Binder design against a bacterial probable nicotinate-nucleotide adenylyltransferase

Target sequence: MTLEKIGVYGGTFDPVHHAHLILAREAAEQHGLDKVIFIPAATSPFKAPPFANASARLQMLRAGIGDEPRFEIDECELQRPPPSYTVDTIKEFRQKYSGAQLFLLIGDDNLAGLPQWRDFSQLREMVIFIVLPRAKTGVRHDYLAVKRRVDISATEIRDRVSSGRSIYYFVPGTVEEIITAQHLYKEVTR

Starting binder sequence: SEAYRRYRERVRAVADYLGHITAEELAAIANAGSDDSEAKPFIVLSEDEKELLHKLGEAILTGNMDSLSDEERARLEAIKRRIKEKKQQ

Predicted structure:
């Protein structure tokens, strides 16, 4: 009896970068996921809006994933009125992938606030959490984890672009091409 | 950008209403746990509380404070008290 194991990886992806892609790969390999579904986030009205709009972030995500057969994109959060809550995405996925085991990939920088997520008690009954190391210092937890750190952030990438510094090696070349062609991140002052 | 400017207006309006908190501190609370965020909020709010603060911000900016129920106003006062108490420690 072998259940399909599906990773769910939500994020703004502004832009997607090698840390996102490498950690998704490691999660799949270390925990036996059959695929990872990337969920680009809708903008929360109370949070700062992304620098790139949803269309641009989606284009970069598609370009970054390329032809990797294990990675898919689901636009469901972009298609719902904001705010979009993870519990609602997971309920939708339970219907869409009935019989699959769902794994939710979250950065360790989310752990302190995780109990405050909408309907967390229900959410924790529907998924197995996999924690990605993203905080500069380690965070103690008892969840499944990915054993690999990749110190790349979207903030650093945006700052490099706005200051005329190279982002070569930080993002896939195809993602860099989109950033350049669409003049993204030229101004990141907030 | 126009979206960022509107966002800044909303955050500032809410911070002024709450008192004892800067717009920057409120933004840290709102963006805690966001992709790439290194924010260290001095108080952790639930998603329900953040949604209420968003509703407050919209009410302030549109001049429609009567859209807030008595229950919502009581919840906002509780948030104000938590902020004030935390700042006085």
């Amino acid at each position: 009896m072998t259940l399909e194991k599906i990773g769910v990886y939500g994020g703004t992806f502004d832009p997607v970068h090698h840390a996102h892609l490498i950690l998704a790969r490691e999660a799949a390999e270390q925990h036996g996921l059959d695929k990872v579904i990337f969920i680009p986030a809708a903008t929360s009205p109370f949070k700062a809006p992304p620098f790139a709009n949803a269309s641009a972030r989606l284009q970069m995500l598609r370009a970054g994933i390329g032809d990797e057969p294990r990675f898919e994109i689901d636009e469901c959060e972009l298609q719902r009125p904001p705010p979009s809550y993870t519990v609602d995405t997971i309920k939708e996925f339970r219907q869409k992938y009935s019989g699959a085991q769902l794994f939710l990939l979250i950065g360790d920088d989310n752990l302190a606030g995780l109990p405050q997520w909408r309907d967390f008690s229900q959410l924790r009954e529907m998924v197995i959490f996999i924690v990605l190391p993203r905080a500069k210092t380690g965070v103690r937890h008892d969840y499944l984890a990915v054993k690999r750190r990749v110190d790349i952030s979207a903030t650093e990438i945006r700052d490099r672009v706005s200051s005329g510094r190279s982002i070569y090696y930080f993002v896939p070349g195809t993602v860099e091409e989109i950033i350049t062609a669409q003049h993204l991140y030229k101004e990141v002052t907030r | 950008s126009e979206a960022y400017r509107r966002y800044r207006e909303r955050v500032r309006a809410v911070a002024d209403y709450l008192g004892h908190i800067t717009a920057e501190e409120l933004a840290a609370i709102a963006n805690a746990g966001s992709d790439d965020s290194e924010a260290k909020p001095f108080i952790v709010l639930s998603e329900d509380e953040k949604e209420l603060l968003h509703k407050l911000g919209e009410a302030i900016l549109t001049g429609n404070m009567d859209s807030l129920s008595d229950e919502e106003r009581a919840r906002l006062e509780a948030i104000k008290r938590r902020i004030k108490e935390k700042k006085q420690q």

All structures and binding effects described here are predicted by computation, and none is an experimental finding.

What happens with L to Q at position 45, in a loop of the binder?

Result: The variant ranks lower than the starting design and is dropped. L45 only grazes the target's Q116, yet with glutamine the complex can no longer be modelled reliably. So faint a contact does not explain the loss; the leucine may instead support the binder's own shape.

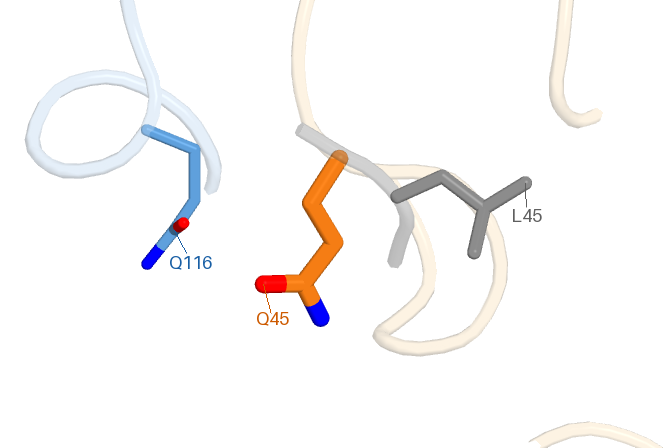
L to Q at binder position 45 beside target Q116, with the old side chain gray, the new one orange and target residues blue. In every panel, a dashed line is a polar contact in that particular model; the text counts only contacts that most of the models share.

What about R to G at position 10, in the first helix, together with G to P at loop position 33?

Result: The pair is predicted to be damaging and is not kept. Originally R10 hydrogen bonds to the backbone of target P45, and the backbone of G33 to target N110. The variant has no dependable placement. Glycine tends to loosen helices, while proline restricts a loop and lacks a backbone NH, so either could be responsible.

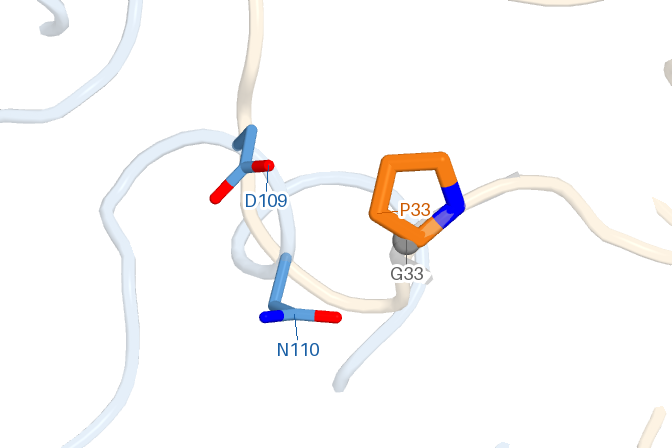
G to P at binder position 33, laid onto the earlier design's pose, with target D109 and N110.

How does N to Y at position 31, in the second helix, fare?

Result: Computed binding goes down, so asparagine stays. N31 lies against target K47 and hydrogen bonds to the backbone of A48. With tyrosine, the binder's position becomes uncertain. A small amide probably suits this close approach to the target's backbone better than a bulky ring.

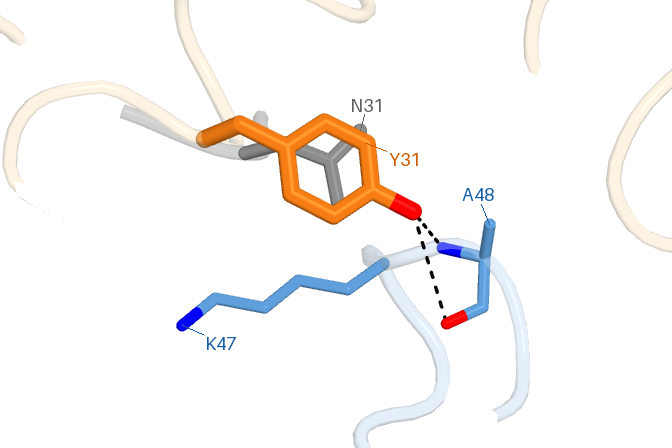
N to Y at binder position 31, with target K47 and A48.

What follows from Y to E at position 7, in the first helix, plus K to W at position 50, in the third?

Result: This variant ranks lower and is set aside. Y7 rests across target K47, A48 and P49, whereas K50 just brushes target F46. No trustworthy complex emerges after the changes. Losing the broad tyrosine face could hurt, as could fitting in a tryptophan, but the two effects cannot be separated.

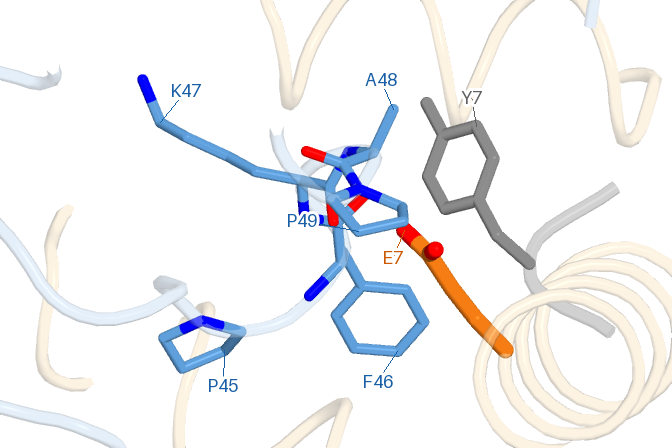
Y to E at binder position 7, with target P45, F46, K47, A48 and P49.

What do E to R at position 51 and L to I at position 53, both in the third helix, do?

Result: Together they are predicted to be damaging, and the starting design remains the best so far. E51 hydrogen bonds to target Y85 and forms a salt bridge with R118, while L53 touches target F46. The variant's pose is unresolved. Facing one arginine with another is a plausible cause, though the differently branched isoleucine may contribute.

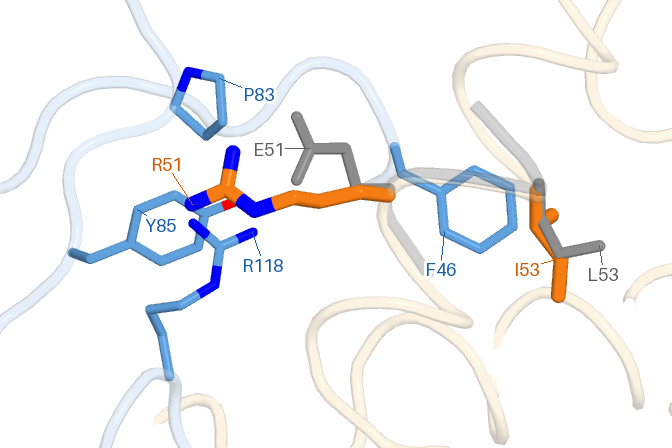
E to R at binder position 51 and L to I at 53, laid onto the earlier design's pose, with target F46, P83, Y85 and R118.

And D to L at loop position 35?

Result: Computed binding falls, and the change is discarded. D35 hydrogen bonds to the backbone of target F13. Leucine's side chain cannot make such a bond, which may be why the variant finds no reliable seat on the target.

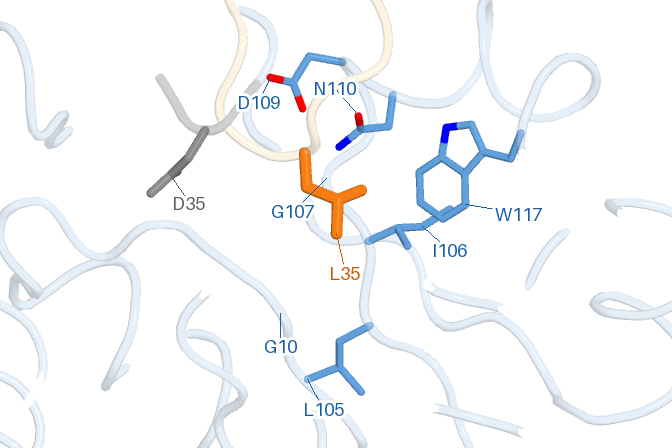
D to L at binder position 35, laid onto the earlier design's pose, with nearby target residues including D109, N110 and W117.

What comes of G to Y at loop position 33?

Result: The variant ranks far higher and becomes the best design so far. Glycine's backbone hydrogen bond to target N110 gives way to a tyrosine lying against target A112 and G113. Such small residues leave an exposed surface that a flat ring can cover, which likely accounts for some of the gain. Elsewhere, binder R10 gives up its bond to the backbone of target P45 and joins V11 and V14 in touching target F46.

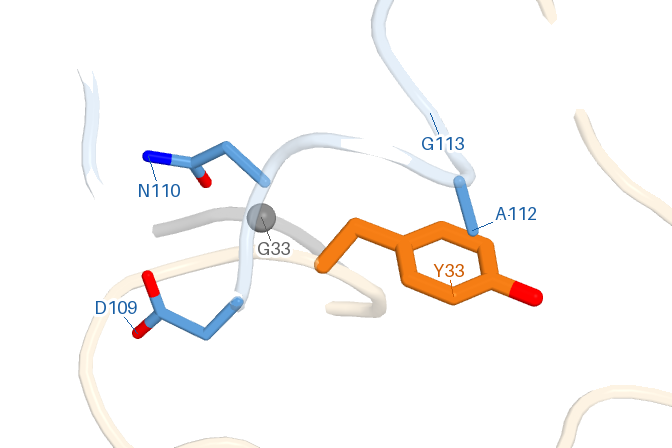
G to Y at binder position 33, with target D109, N110, A112 and G113.

How does the design respond to R to V at position 10?

Result: The change is predicted to be tolerated, ranking about level with the best design so far, which keeps R10. Valine touches target F46 as arginine does, although binder H54 loses its hydrogen bond to that residue's backbone. Arginine's carbon chain seems to matter more here than its charge.

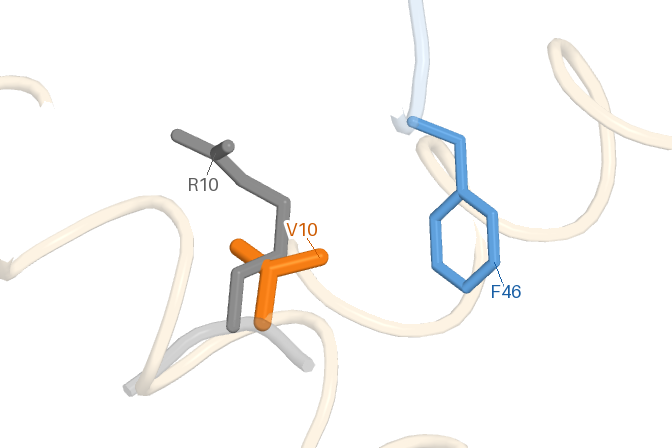
R to V at binder position 10, with target F46.

What about Y to R at position 4, in the first helix, with E to D at position 47, in the third?

Result: The pair is predicted to be advantageous, and both changes are carried forward. Y4 lay against target P49 and R190; R4 contacts P49 and F51 and hydrogen bonds to the P49 backbone. D47 preserves glutamate's contacts with target Y85 and W117 and its bonds to the backbones of Q116 and R118, and also nestles against R118. Binder D36 gains a bond to the backbone of target A154, and binder E38 reaches target K136. Neither change can be credited alone.

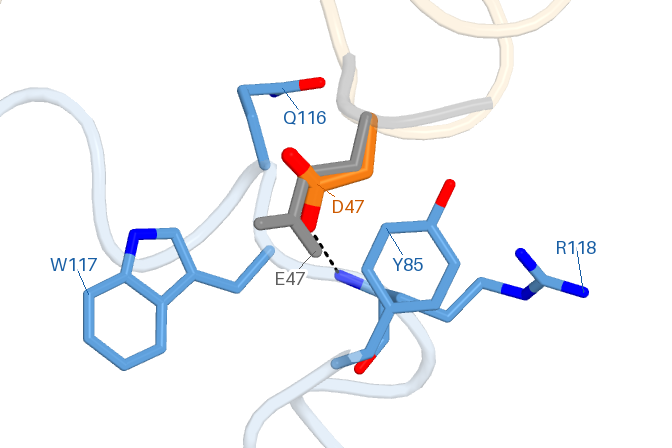
E to D at binder position 47, with target Y85, Q116, W117 and R118.

What is the effect of K to L at position 50?

Result: Computed binding goes up, making this the best design so far. K50 put a positive charge near the target's positive K47. Leucine removes that charge and settles against target F46, while binder N31 regains contact with K47. Relief of repulsion and better cover for the phenyl ring could both help.

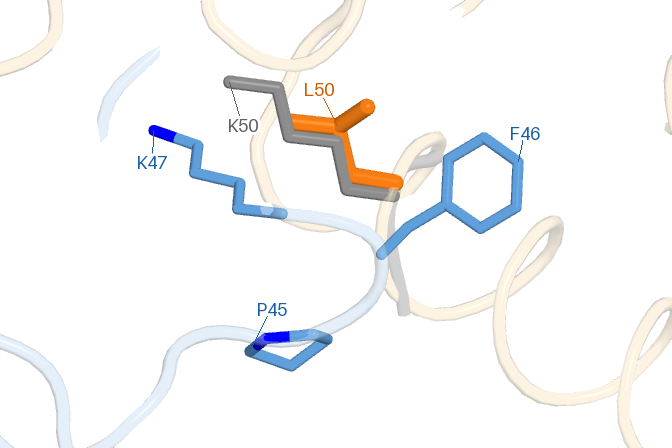
K to L at binder position 50, with target P45, F46 and K47.

How do R to F at position 10 and L to F at position 26, in the second helix, fare together?

Result: The variant ranks far lower and is dropped. F10 still touches target F46, but F26 lacks the steady contact L26 had there, and binder V14 and A30 lose theirs too. The backbone bond from binder D36 to target D109 also goes. New salt bridges, from binder D35 and D36 to target R134 and R158 respectively, do not compensate. The added rings may distort the cluster around F46, though neither change is tested alone.

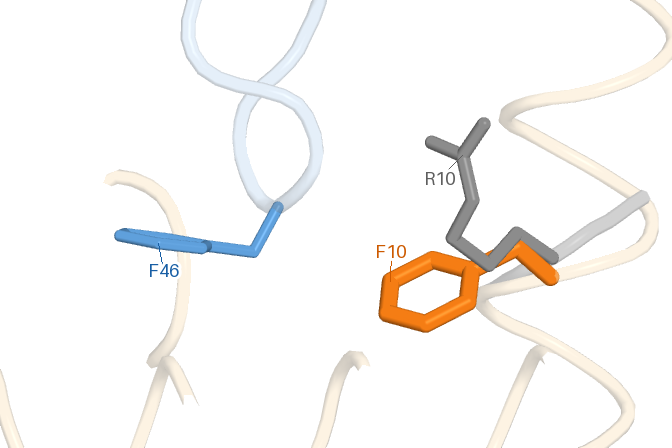
R to F at binder position 10, with target F46.

What happens with L to E at position 45?

Result: This is predicted to be severely damaging, so leucine stays. Its contact with target Q116 is marginal, but glutamate, like glutamine earlier, leaves no credible pose. That both polar replacements lose out suggests a nonpolar structural role within the binder.

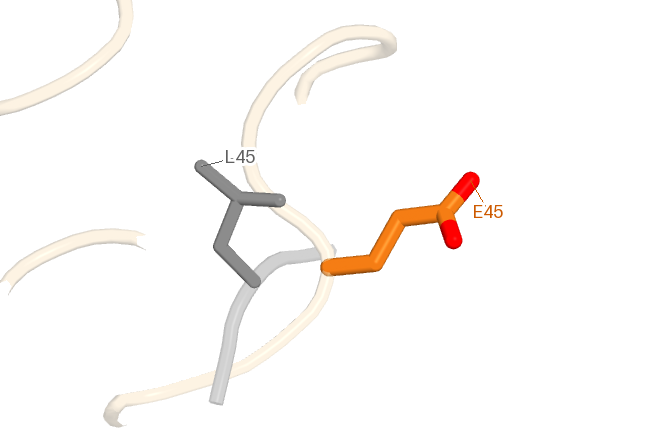
L to E at binder position 45, with no target residue close enough to be drawn.

What if R to Y at position 4 and D to E at position 47 restore the starting residues?

Result: The ranking is essentially unchanged, and R4 and D47 are retained. Y4 returns to target P49 and R190, giving up F51 and the bond to P49. E47 keeps the backbone bonds and the contacts with target Y85 and W117, but no longer nestles against R118. Binder R8 loses a bond to the backbone of target R190. With L50 present, the pair's earlier advantage is not evident, so it may be modest or depend on context.

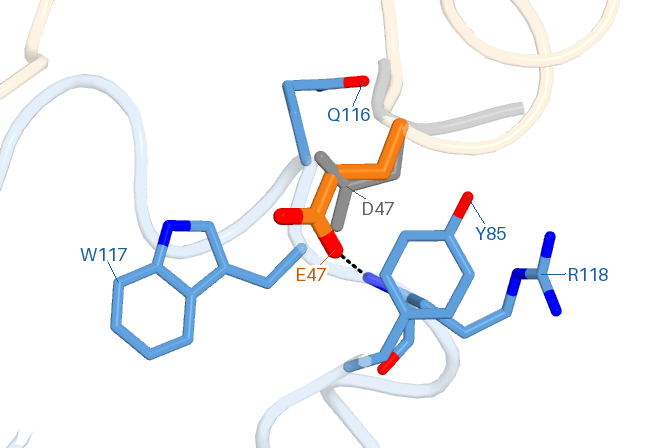
D to E at binder position 47, with target Y85, Q116, W117 and R118.

How about Y to L at position 33?

Result: Computed binding drops sharply, and tyrosine is kept. Leucine touches target G113 but misses A112, and binder D36 loses both its backbone bond to target D109 and its closeness to that like charge. Being nonpolar is apparently not enough here; the ring's reach and flat shape may hold the loop in place.

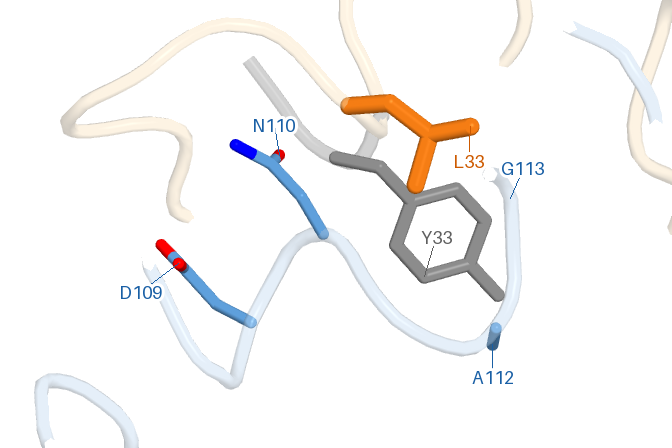
Y to L at binder position 33, with target D109, N110, A112 and G113.

What does E to D at position 51 do?

Result: The variant ranks lower and is not adopted. Aspartate keeps the hydrogen bond to target Y85 but loses the salt bridge with R118, probably because it is one carbon shorter. The links from binder L50 to target F46 and from the binder's D36 backbone to target D109 disappear as well.

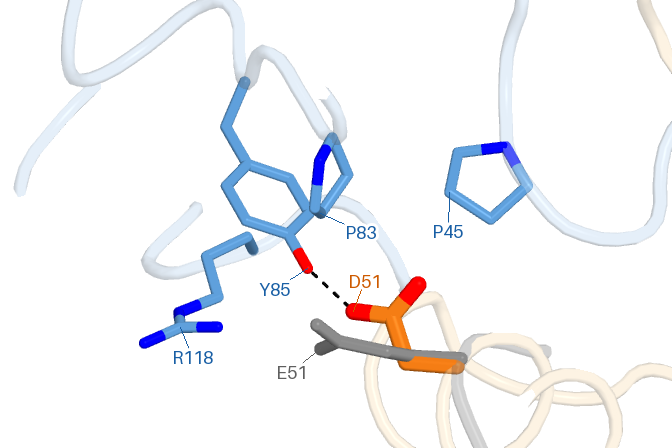
E to D at binder position 51, with target P45, P83, Y85 and R118.

And R to H at position 10?

Result: Computed binding holds about steady, so R10 remains. Histidine also touches target F46. Binder Y7 gains contact and a hydrogen bond with F46, and binder E51 meets target P45, while binder R8 and H54 lose their bonds to the target's backbone. These shifts seem to balance out.

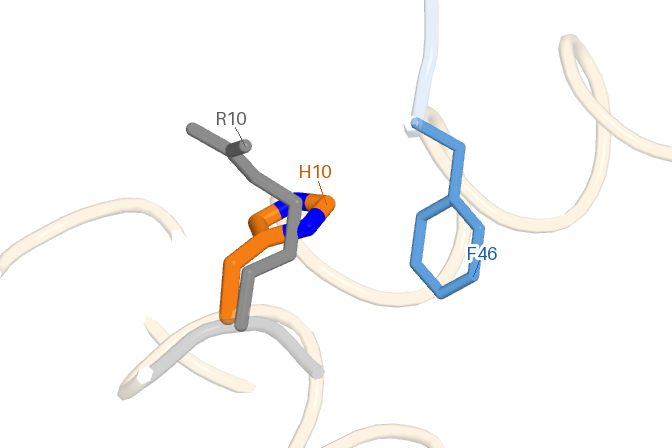
R to H at binder position 10, with target F46.

What comes of L to E at position 50?

Result: The variant ranks much lower and is discarded. Glutamate still touches target F46 and adds a salt bridge with K47, and binder R10 and A30 gain hydrogen bonds to target P45 and K47 respectively. However, R10's contact and binder H54's bond with F46 are lost, as is binder A3's contact with target P49. Since leucine outranks both lysine and glutamate, a charge of either sign seems costly beside F46, even with a partner available.

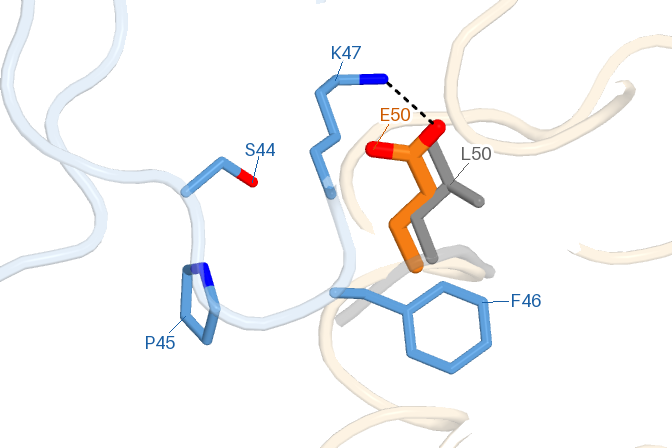
L to E at binder position 50, with target S44, P45, F46 and K47.

How does R to I at position 4 fare?

Result: It is predicted to be tolerated, with no clear gain, and arginine stays. Isoleucine touches target F51 but gives up the contact and backbone bond with P49, suggesting that these are dispensable at this position.

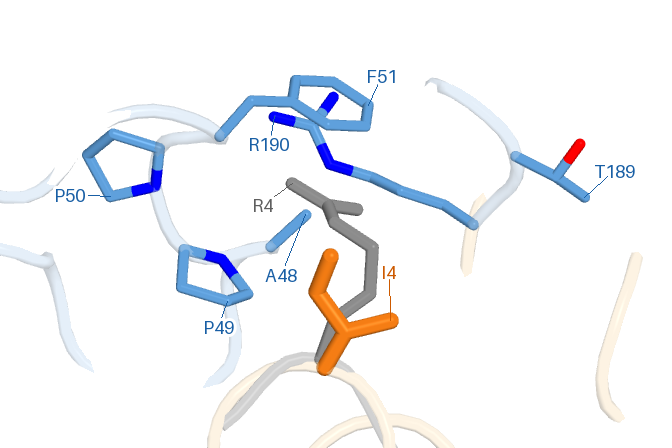
R to I at binder position 4, with target A48, P49, P50, F51, T189 and R190.

Which design is best overall?

It is the one reached with K to L at position 50, which also carries Y to R at 4, G to Y at 33 and E to D at 47. It ranks far above the start, and its interface is predicted with confidence.

Final binder sequence: SEARRRYRERVRAVADYLGHITAEELAAIANAYSDDSEAKPFIVLSDDELELLHKLGEAILTGNMDSLSDEERARLEAIKRRIKEKKQQ

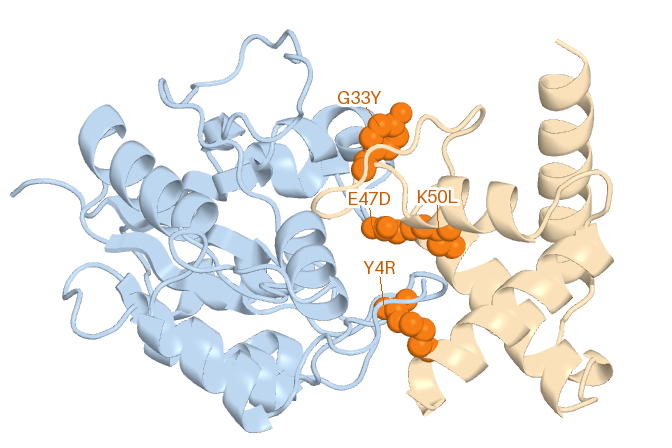
The whole final complex, with the target pale blue, the binder pale orange and side chains that differ from the start as orange spheres.

What does this target want from a binder?

The predictions favor a largely nonpolar cradle for target F46, formed by binder R10, V11, V14, L26, A30, L50, L53 and H54. Leucine is preferred at 50, while position 10 accepts arginine, valine or histidine. Along target K47 to P49, the best design keeps Y7 and the small polar N31, with latitude at position 4. Tyrosine at 33, covering target A112 and G113, brings the largest predicted gain.

Near target Y85 and R118, the predictions favor acids: either aspartate or glutamate at binder position 47, the retained D48, and the longer glutamate at 51. Binder D36 and E38 pair with target R134 and K136, though neither is varied.

The predictions argue against a charge at binder position 50, polar replacements for L45, tyrosine at 31, leucine at 33 or 35, and paired phenylalanines at 10 and 26. They also caution against adding a salt bridge at the expense of the fit around target F46.